Biochemist: A tyrosine stands out on one strand of this site, with an isoleucine, an aspartate and a leucine of the binder gathered around it. It belongs to our target, a DUF3836 domain-containing protein from Bacteroidaceae.

The target sequence is: MKTMNLKKAASVMVLASVATVMSAQTPEKLFNDELAGKRVTVREVCAKTDMGYVKSVRSEMVYSDKGELQSKDIYRWNETSQSWKLSRSYDYAAEGIRFTDYER

The starting minibinder, 78 residues long, is: SRTFYVKVKREHPGLANQVIDAIDDLPPKEQRKAINELIKALRKQLRKLRVKDKKLRKNTKAEIKGAIAVLKRLKAKL

In silico complex, binder last:
């Protein structure tokens, strides 16, 4: 019912700043998504090169029953092994985000 | 290998999640510059924040500070 609350309006202003920075940094990309309902559970990102699109990042997301992101695993494409290598994991909790970095 | 992280304080990690998503979608070679630019932009927003509601102002500042903390952590691992 309420059109916008003050928290939402302030967050929109900050998010616009993030979007502006990222637009300046973003090369052409292709997203391949897998969904469970409306939630993206897998996203693969390909970057455009002179030779076409190459694999870059694969993200795997797990959500709570309420639809809140609980964890995300980030894989990087390793050209030598021709495989996805786990690079980082995030655990989202009420008090913050825990990071785990993995060795290449 | 395992690493301990600094927790990001807040009940609403939405901004922190958005900056994580923005950075992780970039190739590693592009991440350092993007992180630096995001931190600069967020620090500017923190200085310019003009919200009259005291609770909302405090929470928005905390969200911005949390996002900056996340970005610094991501940069440190590059």
């Amino acid at each position: 019912m309420k059109t916008m609350n003050l928290k939402k309006a302030a967050s929109v202003m900050v998010l616009a700043s993030v979007a502006t920075v990222m637009s300046a940094q973003t090369p052409e990309k292709l997203f391949n998504d897998e969904l469970a309902g409306k939630r993206v559970t897998v996203r693969e990102v390909c970057a455009k090169t002179d030779m076409g699109y190459v694999k870059s990042v694969r993200s795997e997301m797990v959500y709570s029953d309420k639809g809140e992101l609980q964890s995300k695993d980030i894989y990087r494409w390793n050209e030598t092994s021709q495989s996805w290598k786990l690079s980082r994991s995030y655990d989202y909790a009420a008090e913050g985000i825990r990071f785990t970095d993995y060795e290449r | 290998s395992r690493t301990f992280y600094v927790k990001v304080k807040r009940e609403h990690p939405g901004l922190a999640n958005q900056v994580i998503d923005a950075i992780d979608d970039l190739p590693p070679k592009e991440q350092r510059k993007a992180i630096n630019e995001l931190i600069k932009a967020l620090r500017k927003q923190l200085r310019k924040l003009r919200v009259k509601d005291k609770k909302l102002r405090k929470n928005t500042k905390a969200e911005i500070k949390g996002a900056i903390a996340v970005l610094k952590r991501l940069k440190a691992k590059l």

How do they fit together?

Structural biologist: That tyrosine is target Y90. The binder covers the strands around it and also lies along a target helix bearing the hydrophobic V14, V18 and M22. Every structure and binding effect we discuss is computed, and nothing is measured. Each mutant is compared with the best design so far, which we call the reference.

Biochemist: What does K77->S do in the binder's third helix?

Structural biologist: It is predicted to be beneficial, and this mutant becomes the reference. The lysine rests against target D101 and forms a salt bridge with it, whereas serine makes a hydrogen bond to the same aspartate. A short polar side chain may be less costly to hold in place than a long, flexible one.

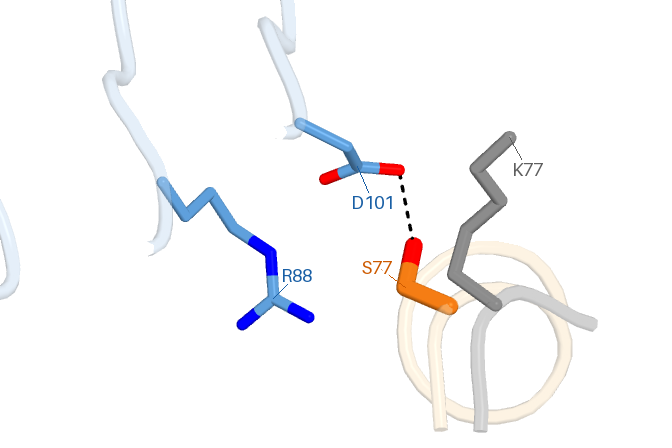
Binder edit K77->S near target R88 and D101, with the old side chain gray, the new one orange and target residues blue. Each close-up shows one of several predicted models, with close polar atoms joined by dashes; the description keeps to bonds found in a majority of the models.

Biochemist: How about D25->M + E63->Q, in the first and third helices?

Structural biologist: The modelled interaction gets stronger, and both edits are kept. Binder position 25 gives up a salt bridge with target R43 but stays against target F31, whose ring plausibly suits methionine better than a carboxylate. Position 63 only grazes target S11 before and after. The backbones of binder D24 and L26 also gain hydrogen bonds to target R76. Since the edits come together, neither can take the credit alone.

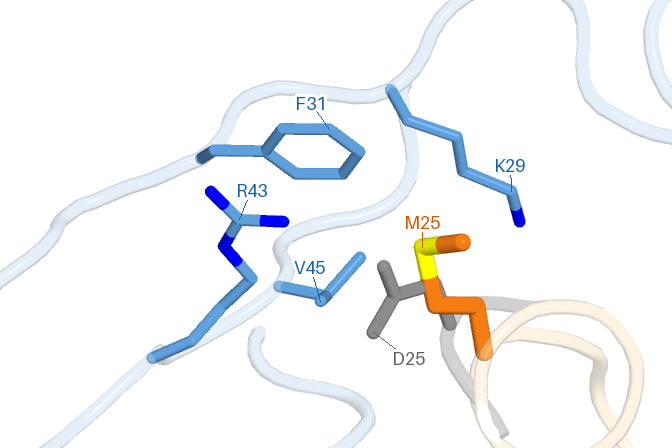
Binder edit D25->M with target K29, F31, R43 and V45.

Biochemist: And I64->V in the third helix?

Structural biologist: That is predicted to be neutral, so the reference keeps I64. Valine is a carbon shorter than isoleucine but still reaches target V14. This hydrophobic contact seems to accept either branched side chain.

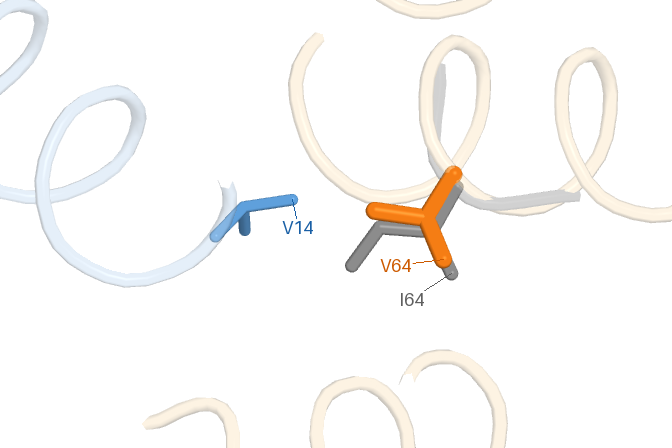
Binder edit I64->V beside target V14.

Biochemist: What happens with V8->M + N17->V?

Structural biologist: The mutant comes out level in the prediction, and neither edit is kept. In the loop after the binder's first strand, methionine preserves valine's contact with target I97 and its backbone hydrogen bond with target E95. In the first helix, V17 still touches target Y92 but cannot make asparagine's hydrogen bond to it. New contacts elsewhere, including a salt bridge from binder D24 to target K72, might offset that loss.

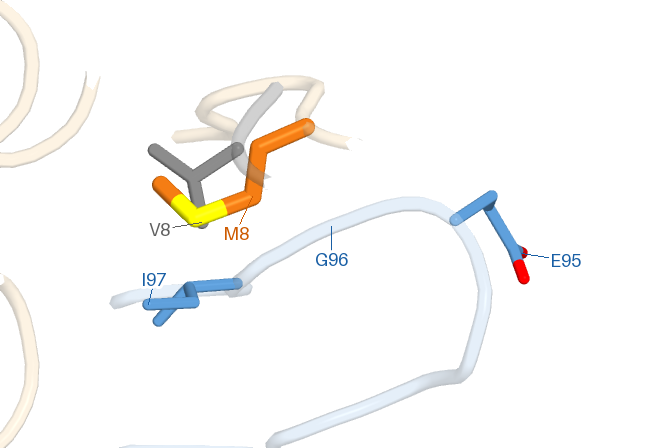
Binder edit V8->M with target E95, G96 and I97.

Biochemist: What about D24->H in the first helix?

Structural biologist: It is predicted to be deleterious, so D24 stays. The aspartate lies against target I74 and Y90, hydrogen bonds to Y90 and forms a salt bridge with target R88. Histidine retains the packing and the hydrogen bond, and even touches R88, but the salt bridge is gone. I infer that the negative charge matters beside this arginine.

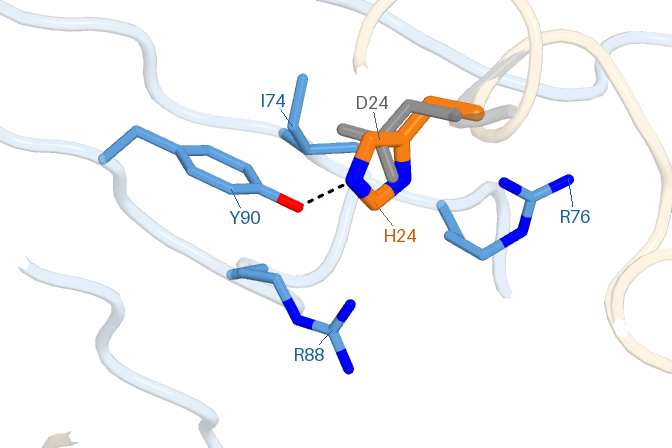
Binder edit D24->H among target I74, R76, R88 and Y90.

Biochemist: In the same helix, how does P13->Q + L15->A fare?

Structural biologist: It comes out far ahead in the prediction and becomes the reference. Proline has no stable contact with the target, while glutamine hydrogen bonds to the backbone of target A93 and leans on target I97. Alanine still touches target V14, as leucine does. Nearby, binder R10 gains a hydrogen bond to the backbone of target Y92, and binder I20 meets that tyrosine too.

The new amide, the removal of a rigid proline and the smaller residue at 15 may all help the helix settle differently, though this mutant cannot separate their effects.

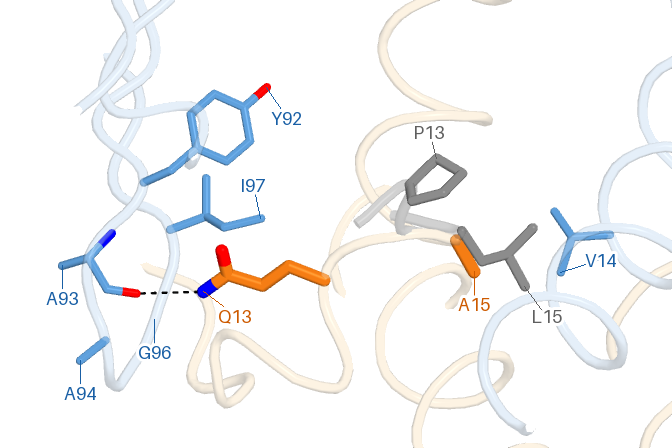
Binder edits P13->Q + L15->A, with the old binder laid onto the new pose, near target V14, Y92, A93 and I97.

Biochemist: What comes of R73->A + L74->F in the third helix?

Structural biologist: The modelled interaction is about as strong as before, and the reference stands. Binder position 73 touches target F99 as either arginine or alanine. Leucine at 74 spans target R88, Y90 and F99, while phenylalanine keeps only R88. The contacts don't explain why that loss carries no apparent cost.

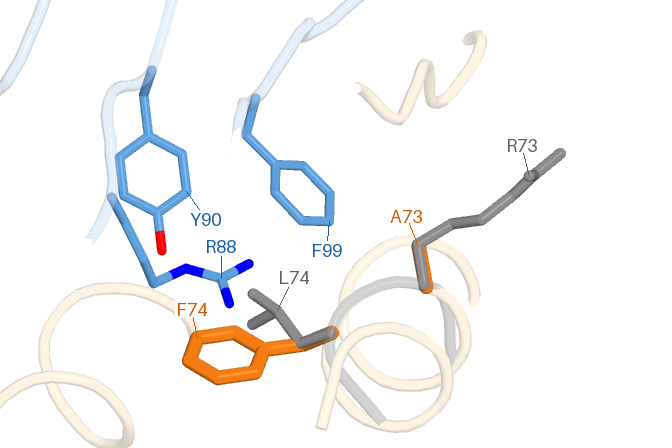
Binder edits R73->A + L74->F with target R88, Y90 and F99.

Biochemist: And L56->A, earlier in that helix?

Structural biologist: It is predicted to be neutral and is not carried forward. Leucine sits against L6 and A9 of the target helix, whereas alanine just brushes L6. That packing apparently contributes little, a reminder that a visible contact need not be an important one.

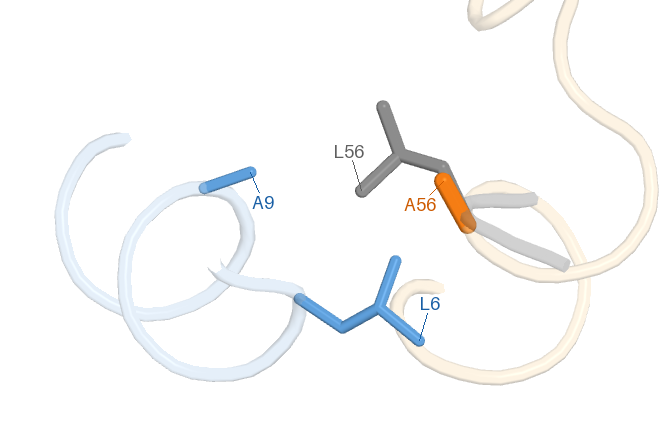
Binder edit L56->A beside target L6 and A9.

Biochemist: What does A22->H do in the first helix?

Structural biologist: The modelled interaction gets stronger, making this mutant the reference. Alanine touches target M22; histidine keeps that contact and adds a hydrogen bond to target Q25. Binder A34 also comes against Q25 and bonds to it through its backbone. A ring that can both pack and hydrogen bond seems well matched to a spot where methionine and glutamine are neighbors.

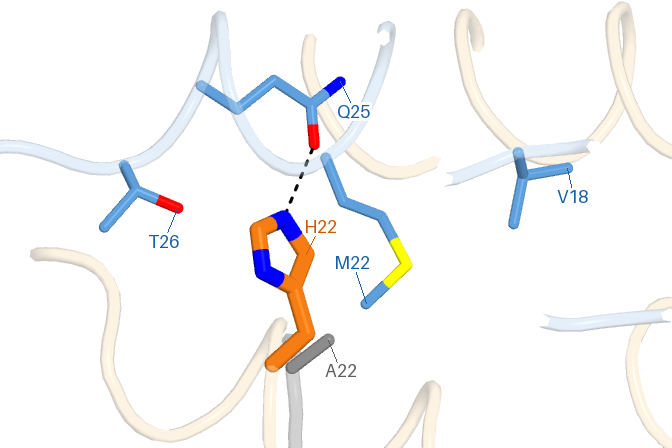
Binder edit A22->H with target V18, M22, Q25 and T26.

Biochemist: How does Q63->F turn out in the third helix?

Structural biologist: It comes out even in the prediction, so Q63 remains. In the current reference, glutamine hydrogen bonds to the backbone of target K7 and touches target A10 and S11. Phenylalanine instead lies against target S11 and V14, perhaps trading a polar contact for a hydrophobic one of similar worth.

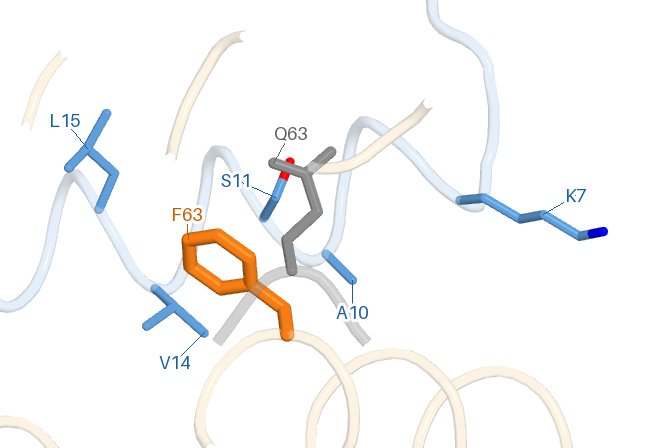
Binder edit Q63->F near target K7, A10, S11 and V14.

Biochemist: What about F4->M + H22->Y, in the first strand and first helix?

Structural biologist: The pair is predicted to be deleterious, and neither is kept. Methionine preserves phenylalanine's backbone pairing and side-chain contact with target F99. Tyrosine still meets target M22 but lacks the hydrogen bond to target Q25, and binder A34 loses its hold on Q25 as well. Those losses are a plausible cause, although removing the ring at position 4 could also contribute.

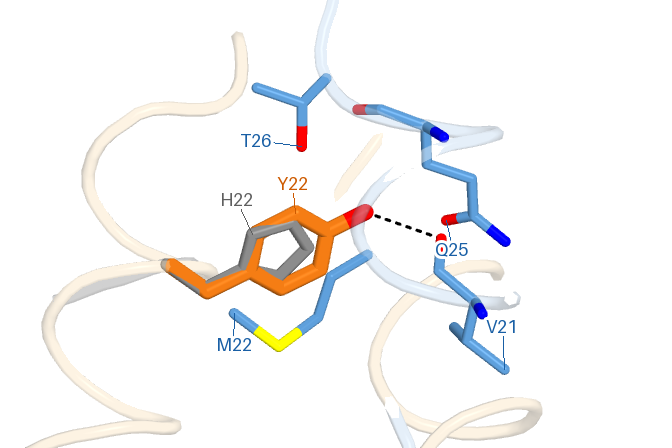
Binder edit H22->Y with target V21, M22, Q25 and T26.

Biochemist: And H22->F + Q63->E?

Structural biologist: That mutant comes out behind in the prediction, leaving the reference unchanged. Phenylalanine spreads across target V18, V21 and M22, but its ring cannot make the hydrogen bond to target Q25. Glutamate keeps the contact with target A10 while losing S11 and the bond to the K7 backbone, probably because a carboxylate lacks glutamine's hydrogen bond donor. Either edit could be responsible, and the broader hydrophobic contact does not appear to compensate.

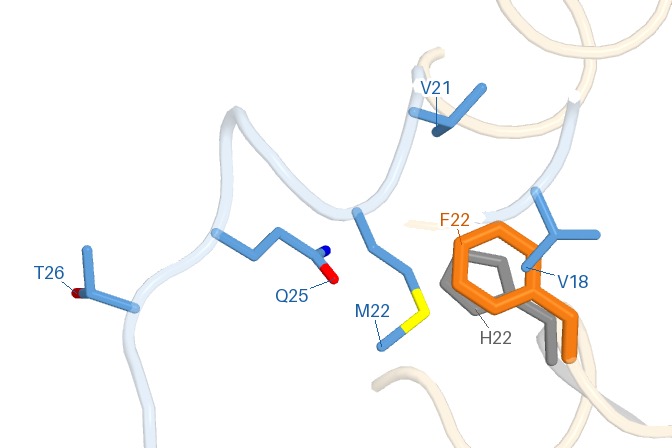
Binder edit H22->F near target V18, V21, M22 and Q25.

Biochemist: What is the effect of Y5->T in the first strand?

Structural biologist: It is predicted to be neutral, and the reference retains Y5. Tyrosine lies across target G96, I97 and R98 and hydrogen bonds to the backbone of target E95. Threonine hardly reaches that stretch. Binder V6 and V70 gain contacts with target F99, which may make up the difference.

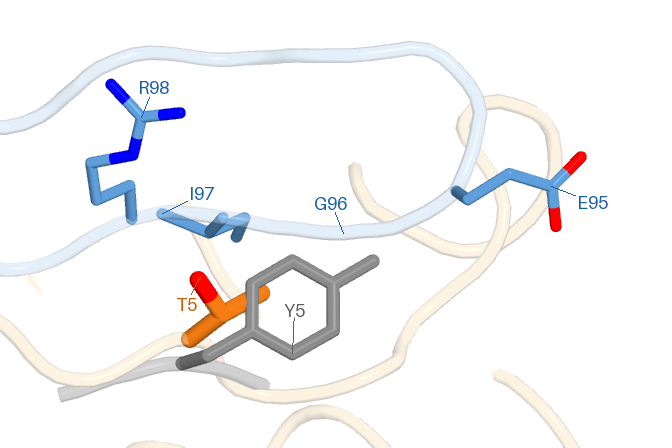
Binder edit Y5->T with target E95, G96, I97 and R98.

Biochemist: How about V8->W in the adjoining loop?

Structural biologist: The modelled interaction gets weaker, so the edit is dropped. Like valine, tryptophan touches target I97 and pairs through its backbone with target E95 and G96, so its own contacts don't explain the result. Its bulk may shift the binder: R10 loses contact with target A93, and binder Q31 loses a hydrogen bond to target R88.

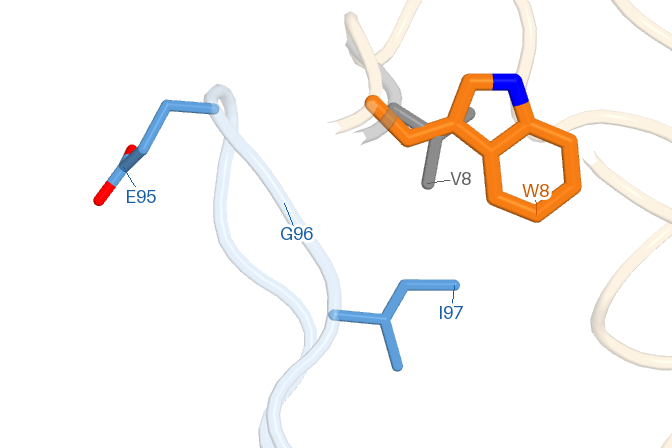
Binder edit V8->W beside target E95, G96 and I97.

Biochemist: What does S1->N do at the binder's amino terminus?

Structural biologist: The modelled interaction is essentially unchanged, and S1 stays. Serine touches target Y102, and asparagine reaches target T100 as well. An extra contact at a chain end, which is often mobile, may be worth little.

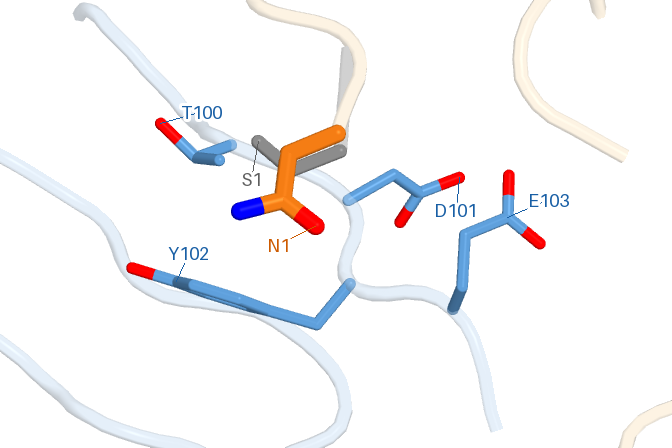
Binder edit S1->N near target T100, D101, Y102 and E103.

Biochemist: And V8->R, in the loop after the first strand?

Structural biologist: It is predicted to be deleterious, so valine remains. Arginine keeps the backbone bonds with target E95 and G96 but loses the packing against target I97. Taken with methionine and tryptophan, this suggests that the position suits a hydrophobic side chain of moderate size.

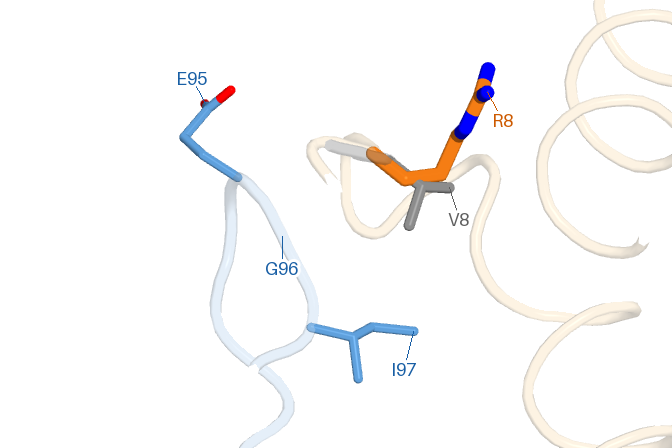
Binder edit V8->R with target E95, G96 and I97.

Biochemist: Which design is best overall?

Structural biologist: The one carrying P13->Q + L15->A + A22->H + D25->M + E63->Q + K77->S. It comes out far ahead of the start in the prediction, and its interface is modelled with confidence.

Its sequence is: SRTFYVKVKREHQGAANQVIDHIDMLPPKEQRKAINELIKALRKQLRKLRVKDKKLRKNTKAQIKGAIAVLKRLKASL

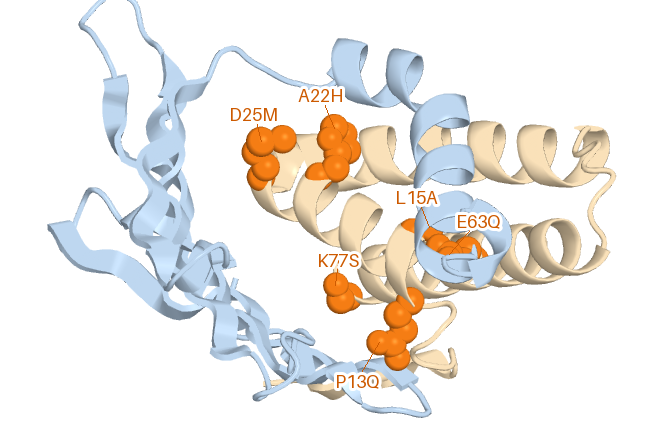
The whole final complex, with the target pale blue, the binder pale orange and the side chains that differ from the start as orange spheres.

Biochemist: So what does this target want from a binder?

Structural biologist: The predictions favor a binder whose first strand pairs with the target's backbone from I97 to D101, and whose first helix reaches both the target's strands and its helix. On that first helix, they favor aspartate at 24 beside target R88 and Y90, and histidine at 22 to touch target M22 and bond to Q25. Glutamine at 13 and alanine at 15 are favored as a pair, as are methionine at 25, against target F31, and glutamine at 63. Near target D101, serine at 77 is preferred to lysine.

Binder positions 1, 5, 56 and 64 tolerate the substitutions tried. The predictions argue against tryptophan or arginine at 8, against giving up the charge at 24 and, less certainly, against rings at 22 that lose the hydrogen bond to target Q25.